Refining a helical minibinder against a DUF4411 family protein

The starting design is an 87-residue minibinder that lays its first and third helices against a DUF4411 family protein from Hyphomicrobiales. All structures and binding outcomes described here are computed, not measured.

Target sequence: MAETEGNDSKYVVDASAWISIEGHPGQNLILFCIGKLIEQGRITCPPEAWGEVLKCPWVHAWLDQYRDRIVAAPRSVDYLMTVGEVTHQFPGMASARGRKEKADQYVVGVALFLNRTSNPTRHIVVAGESLAKRPNRKIPRACQHFGVECCGLMEMLTREFPNEKW

Starting design: QQARSRYFIRFIMRQLRRLIRAIMEESPELKDELREMEEELERYVERLEEELESGEISPEEAYRLAEEAFRRFYERILRMAREERSQ

Computed backbone of the complex, before any changes:
Amino acid sequence: MAETEGNDSKYVVDASAWISIEGHPGQNLILFCIGKLIEQGRITCPPEAWGEVLKCPWVHAWLDQYRDRIVAAPRSVDYLMTVGEVTHQFPGMASARGRKEKADQYVVGVALFLNRTSNPTRHIVVAGESLAKRPNRKIPRACQHFGVECCGLMEMLTREFPNEKW
Amino acid sequence: QQARSRYFIRFIMRQLRRLIRAIMEESPELKDELREMEEELERYVERLEEELESGEISPEEAYRLAEEAFRRFYERILRMAREERSQ
């Protein structure tokens, strides 16, 4: 039996990953598995990204029971300086496409800050599968630059639940 | 286009303002200097928005100038915070 390998990784989940669940044929199994990770304290979504989940009525309704456990961010100058470091290196991450506040720098910044301050726990950014596969896109590119692991939602699920059919 | 650039200008300046306010709470001795920086930032944002609306700058120029301003103000904040923490 693997003793604690799954407990060493935590995930910072971008809105693109949550959005990819809505309407997916396997959404109930996906949410059930994510629920197990949430119960273990292994899922975080920064407040700046949470607003986009409202576009996903089924996923949002399901996630709402966990909101207080997953919607969080550090409350320190050092955290905000770390987010600023991400924006300084990649100012385009803060660019608005449309009228909504962009959260990309906070997703990368949360993971980066926690990796620097929460040894030995590794925090992995989770994006939608198509976004995670595009290394020149904002989130994967910033993650690569800062040495933060970035993966797709299905990659996370396959890693954490290898006996499930994905 | 022009609306997206106005949102971008305000969005990145909001990020800087949030950082400035957090430092003011943590380091009251920097409060006057940071308040002055915040006022300077606000004046700059207003000017960029006015120039964008008047057509003096294009949306692409406004985007670039806002990025440059973020870098400049962030670097000032970084130096200030490092000096305070060294003492």

On binder helix 1, Phe8, Phe11 and Ile12 gather around target Ala94, while Gln15 hydrogen-bonds to target Thr87 and Gln105. On helix 3, Tyr74 lies against target Met81, Gly84, Glu85 and His88. Each variant is built on and compared with the baseline, the best design so far.

Variant 1. If we introduce Y74N and L78I, we see far looser predicted binding. In the baseline, Tyr74 hydrogen-bonds to the target backbone at Met81 and Glu85, and Leu78 rests on that methionine. The variant cannot be placed reliably. Asparagine is probably too short to replace the ring, although the branching of isoleucine may also matter.

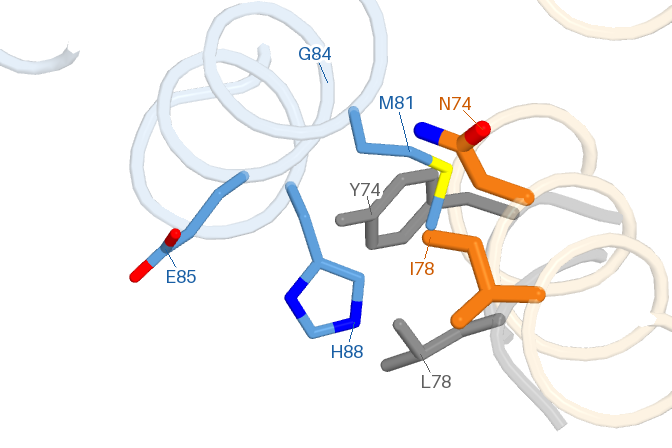
Y74N and L78I are overlaid on the baseline pose, with old side chains gray, new ones orange, and target Met81, Gly84, Glu85 and His88 blue. In every panel, a dashed line is a polar contact in that particular model; a bond that most other predictions lack is treated as absent in the text.

Variant 2. Here F8V and Y74V are evaluated, and the result is modelled as a much looser binder than the baseline. Small valines replace the rings that cover target Ala94 and the helix around Gly84, and no dependable binding arrangement emerges. Lost packing at either site could be responsible.

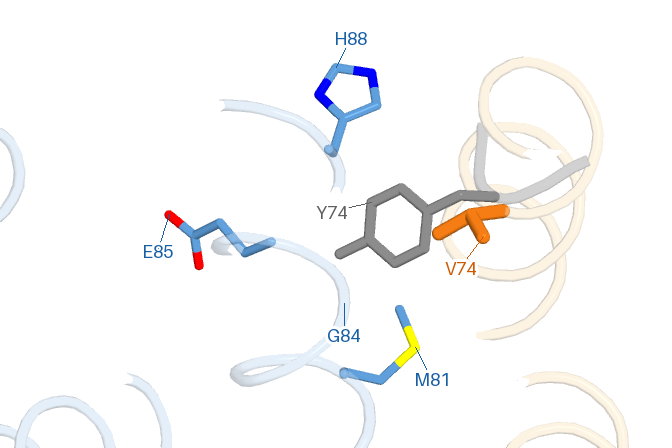
Y74V is overlaid on the baseline pose beside target Met81, Gly84, Glu85 and His88.

Variant 3. Swap in Y74T and L78M, and the binder is predicted to end up far weaker. Its position on the target becomes uncertain. Methionine keeps a hydrophobic side chain opposite target Met81, but threonine's hydroxyl presumably cannot reach the backbone as tyrosine's does.

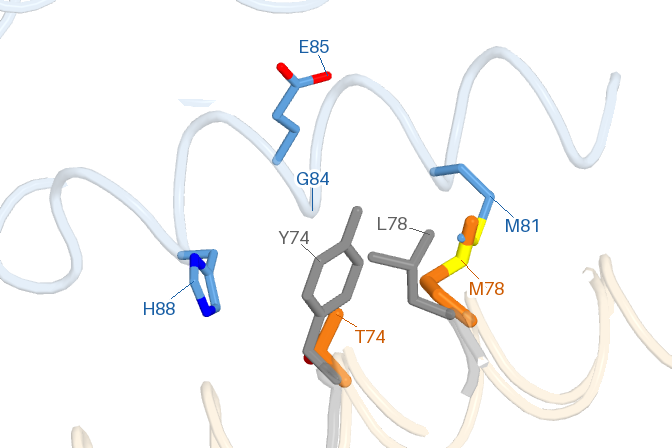
Y74T and L78M are overlaid on the baseline pose near target Met81, Gly84, Glu85 and His88.

Variant 4. The mutant with R4F and A22R should, by prediction, bind much less avidly than the baseline. Binder Arg4 sits near the like charge of target Arg97, and binder Ala22 just grazes target Val77 and Leu80. Although a possible repulsion is removed, no convincing complex forms. Placing a charge beside that hydrophobic pair may be costly, but the two effects cannot be separated.

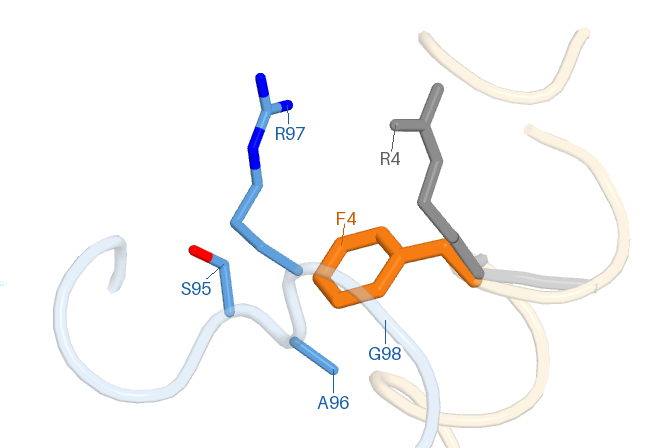
R4F is overlaid on the baseline pose beside target Ser95, Ala96, Arg97 and Gly98.

Variant 5. If we introduce I12L and R18E, we see tighter predicted binding. Binder Arg18 has a salt bridge to target Glu48 and a hydrogen bond to target Tyr106. Glu18 pairs instead with target Arg75 and still rests on Leu80, while binder Gln15 gains contact with Tyr106. Yet Glu18 puts a like charge near Glu48, and Leu12 meets target Ala94 more lightly than isoleucine does, so the contacts only partly explain the gain. Both mutations enter the baseline.

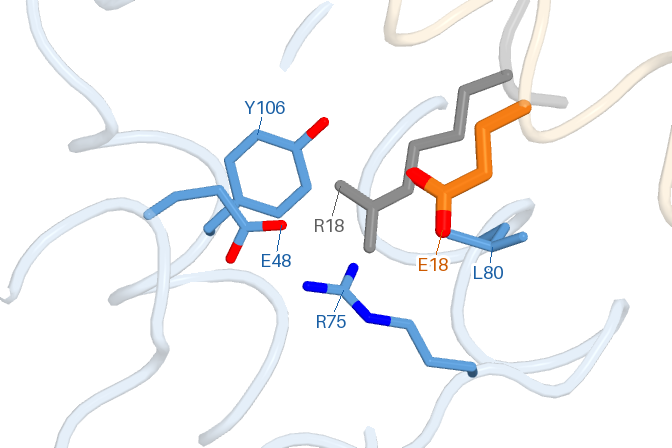
R18E is shown with target Glu48, Arg75, Leu80 and Tyr106.

Variant 6. The pair under evaluation is A22Y and E67M, and the computed result is a far looser binder than the baseline. A bulky ring replaces the methyl group beside target Val77 and Leu80, and methionine replaces the glutamate lying on target Pro91. Crowding is plausible, but the modelled complex is too uncertain to show it.

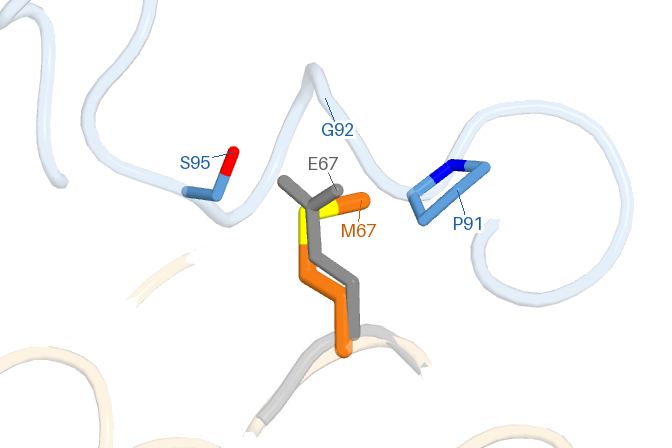
E67M is overlaid on the baseline pose near target Pro91, Gly92 and Ser95.

Variant 7. Swap in A22Q alone, and the binder ends up much weaker in the prediction. It sits differently on the target, and Gln22 finds no lasting partner in place of alanine's light contact with target Val77 and Leu80. This baseline seems to accommodate the longer side chain poorly.

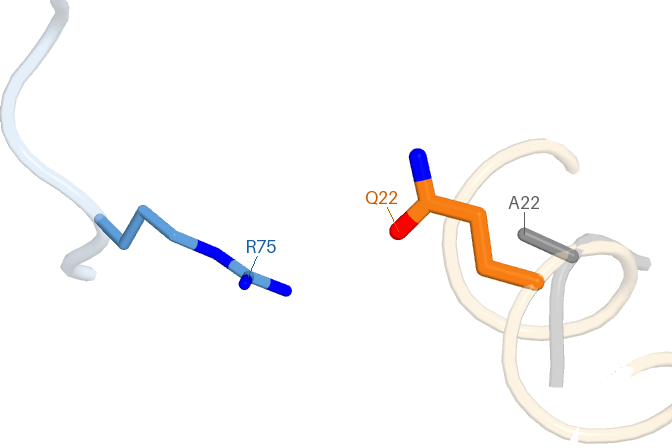
A22Q is shown near target Arg75, with the baseline binder overlaid on the variant's pose.

Variant 8. The mutant with E18N, Y63K and Y74F is expected to bind far less avidly than the baseline. It gives up the charge that pairs with target Arg75, the ring against target Ala96, and the Tyr74 hydroxyl that bonds to the target backbone. No reliable placement results, and any of these losses could contribute.

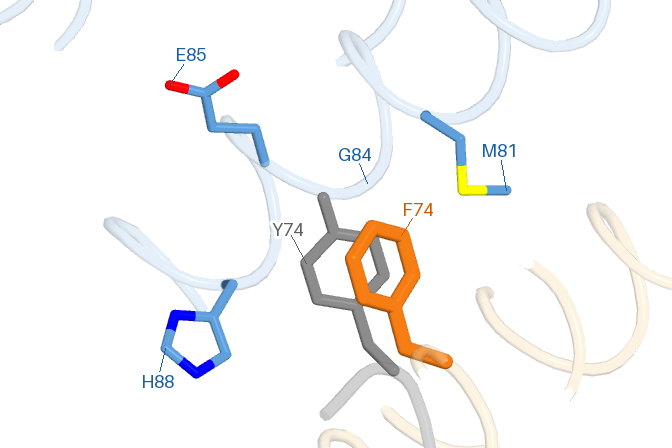
Y74F is shown with target Met81, Gly84, Glu85 and His88.

Variant 9. If we introduce Y63M, R71N and Y74T, we see much looser computed binding. In the baseline, Tyr63 meets target Ala96, while Arg71 and Tyr74 both lean on target His88. Shortening the latter two probably uncovers that histidine, though the variant's own contacts cannot be established.

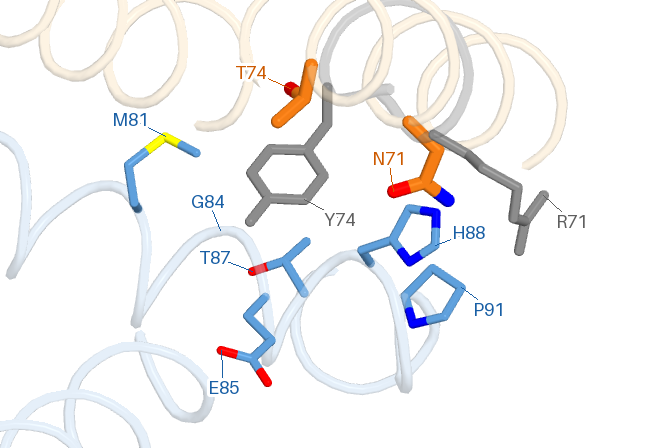
Y74T and R71N are overlaid on the baseline pose near target Met81, Gly84, His88 and Pro91.

Variant 10. Here F11N is evaluated, and the result is modelled as a tighter binder than the baseline. Binder Phe11 lies against target Lys102 and Ala103, whereas Asn11 touches target Ala94 and hydrogen-bonds to the backbone of Ala94 and Lys102. Binder Arg4, Phe8 and Leu12 also gain packing, while Gln15 and Tyr74 lose some. A small amide appears to suit these backbone groups better than a nonpolar ring does. F11N joins the baseline.

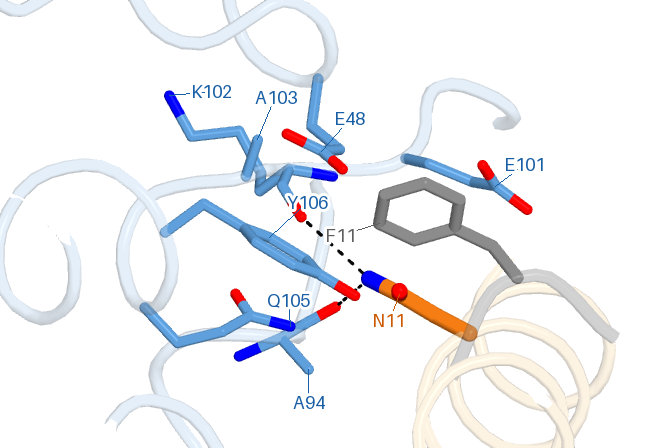
F11N is shown among target residues including Ala94, Lys102, Ala103 and Gln105.

Variant 11. Swap in A3F, F8Y and N11D, and the binder is predicted to end up far weaker. Phe3 finds no stable contact where alanine skims target Arg99. Tyr8 adds a hydrogen bond to the backbone of target Pro91, but Asp11 loses asparagine's backbone bonds and only brushes target Lys102. A charged aspartate side chain cannot donate hydrogen bonds, making N11D a likely but unproven cause.

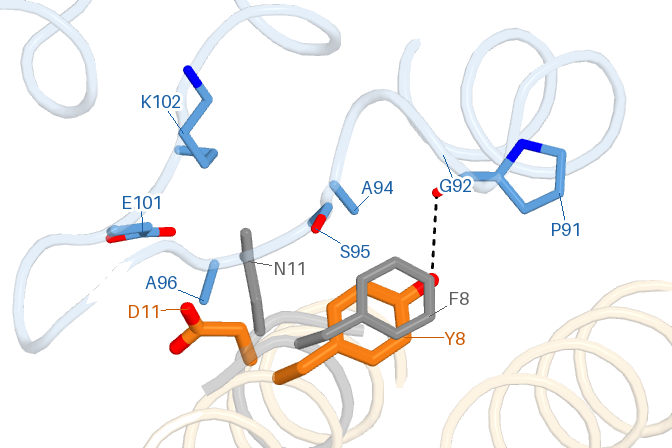
F8Y and N11D are shown with target Pro91, Ala94, Ser95 and Lys102.

Variant 12. The mutant with L19V, E67D and R71Y is expected to bind much less avidly than the baseline. The first two mutations shorten side chains that reach target Leu80 and Met81, and Pro91, respectively. The third removes an arginine that hydrogen-bonds to the backbone of target His88. With no trustworthy arrangement to inspect, their separate costs remain unknown.

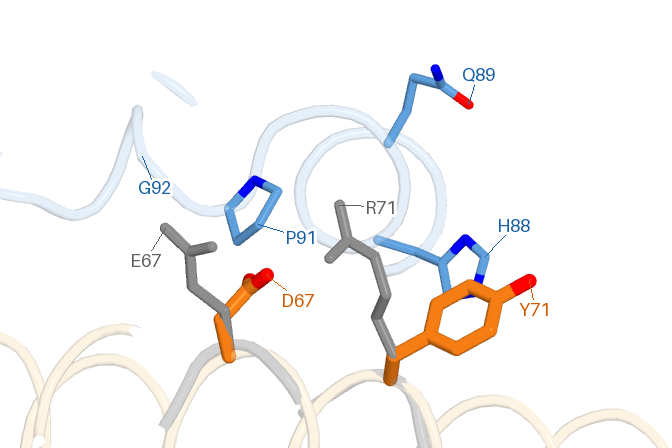
R71Y and E67D are overlaid on the baseline pose near target His88, Gln89, Pro91 and Gly92.

Variant 13. If we introduce F8L, L12Y and Y74K, we see far looser predicted binding. The binder has no well-defined seat on the target. Two side chains around target Ala94 change shape, and a flexible, charged lysine is probably a poor substitute for the flat ring over target Gly84.

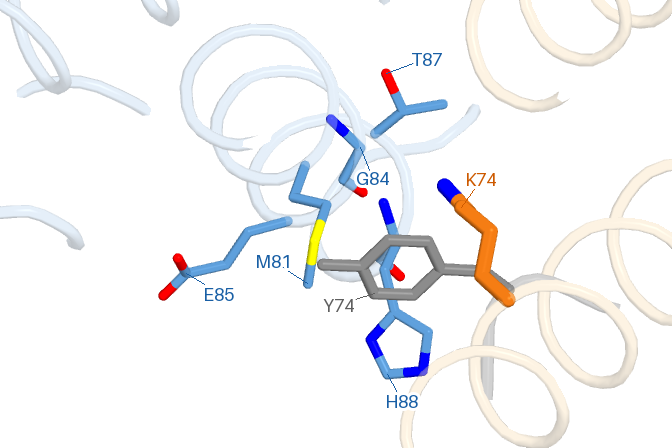
Y74K is overlaid on the baseline pose beside target Met81, Gly84, Glu85, Thr87 and His88.

Variant 14. A22Q is evaluated on the current baseline, and the result is predicted to bind about as tightly. Gln22 turns alanine's glancing contact into packing against target Ser76, Val77 and Leu80, without a clear benefit, so it is not kept. Only F11N separates this design from variant 7, which suggests that a mutation's cost can depend on a distant residue.

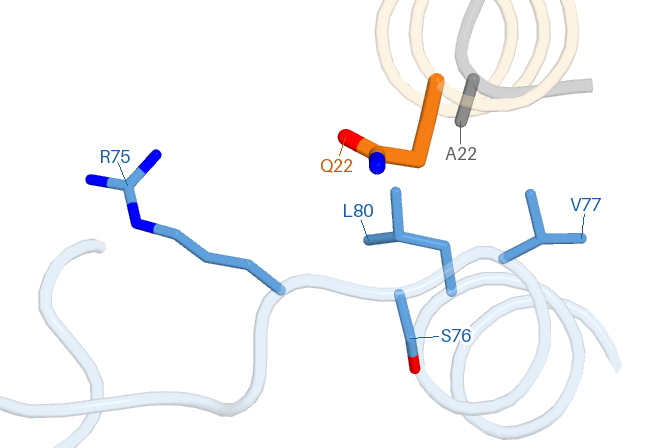
A22Q is shown with target Arg75, Ser76, Val77 and Leu80.

Variant 15. Swap in Y7I, E67A and A81L, and the binder ends up stronger in the prediction. Where Tyr7 meets target Arg99, Ile7 also reaches Ala96 and Glu101. Ala67 keeps the contact with target Pro91. Binder Leu81 presses on target Met81, which alanine hardly reaches, and binder Tyr74 and Ile77 join it there. Fuller packing plausibly explains the gain, though no single mutation can be credited. All three are carried forward.

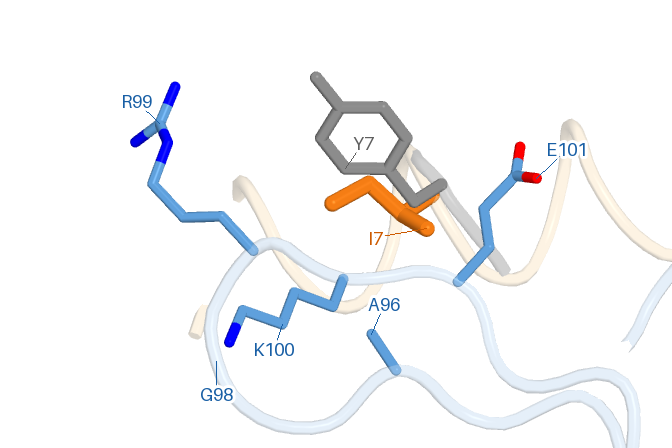
Y7I is shown with target Ala96, Gly98, Arg99, Lys100 and Glu101.

Variant 16. The mutant with Q15L, E26I and R71L should, by prediction, bind far less avidly than the baseline. Ile26 retains contact with target Val77, and both leucines still touch the target. However, Leu15 cannot make glutamine's hydrogen bonds to target Val83, Thr87 and Gln105, and Leu71 loses the bond to the backbone of target His88. Hydrophobic contact apparently does not repay those losses.

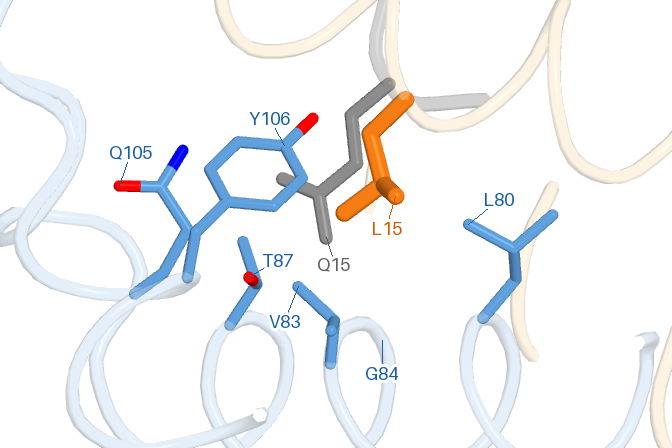
Q15L is shown with target Val83, Thr87, Gln105 and Tyr106.

The best design overall is variant 15, which carries Y7I, F11N, I12L, R18E, E67A and A81L and is predicted to bind far better than the start.

Final design: QQARSRIFIRNLMRQLRELIRAIMEESPELKDELREMEEELERYVERLEEELESGEISPEEAYRLAAEAFRRFYERILRMLREERSQ

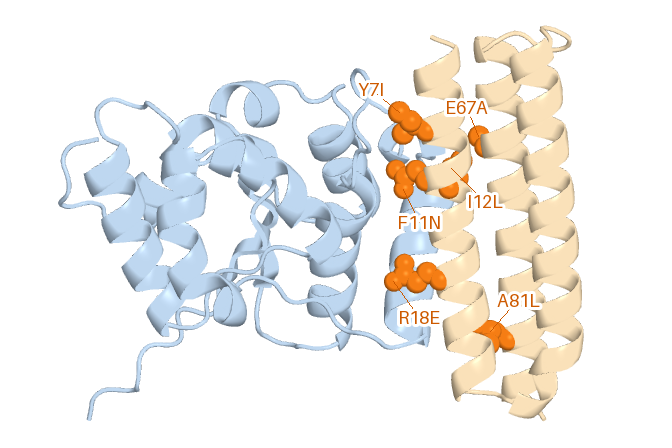
The final complex shows the target in pale blue, the binder in pale orange, and side chains that differ from the start as orange spheres.

Against this target, the predictions favor well-placed hydrogen bonds surrounded by hydrophobic packing. On binder helix 1, they favor neutral amides: Asn11 for the target backbone at Ala94 and Lys102, and Gln15 for target Thr87 and Gln105. Only the benefit of Asn11 is shown in isolation. Nonpolar Ile7, Phe8 and Leu12 cover the target stretch from Pro91 to Glu101. Binder Glu18 ends up hydrogen-bonded to target Tyr106, without its earlier salt bridge.

On helix 3, the predictions favor Tyr74 across target Gly84, Arg71 at target His88, and aliphatic side chains at binder positions 77, 78 and 81 around target Met81. Alanine suffices at binder position 67.

They disfavor replacing binder Tyr74 or Arg71, or exchanging the amides for Asp11 or Leu15, although each warning comes from combined mutations. Enlarging binder Ala22 is at best neutral, so alanine remains the safer predicted choice.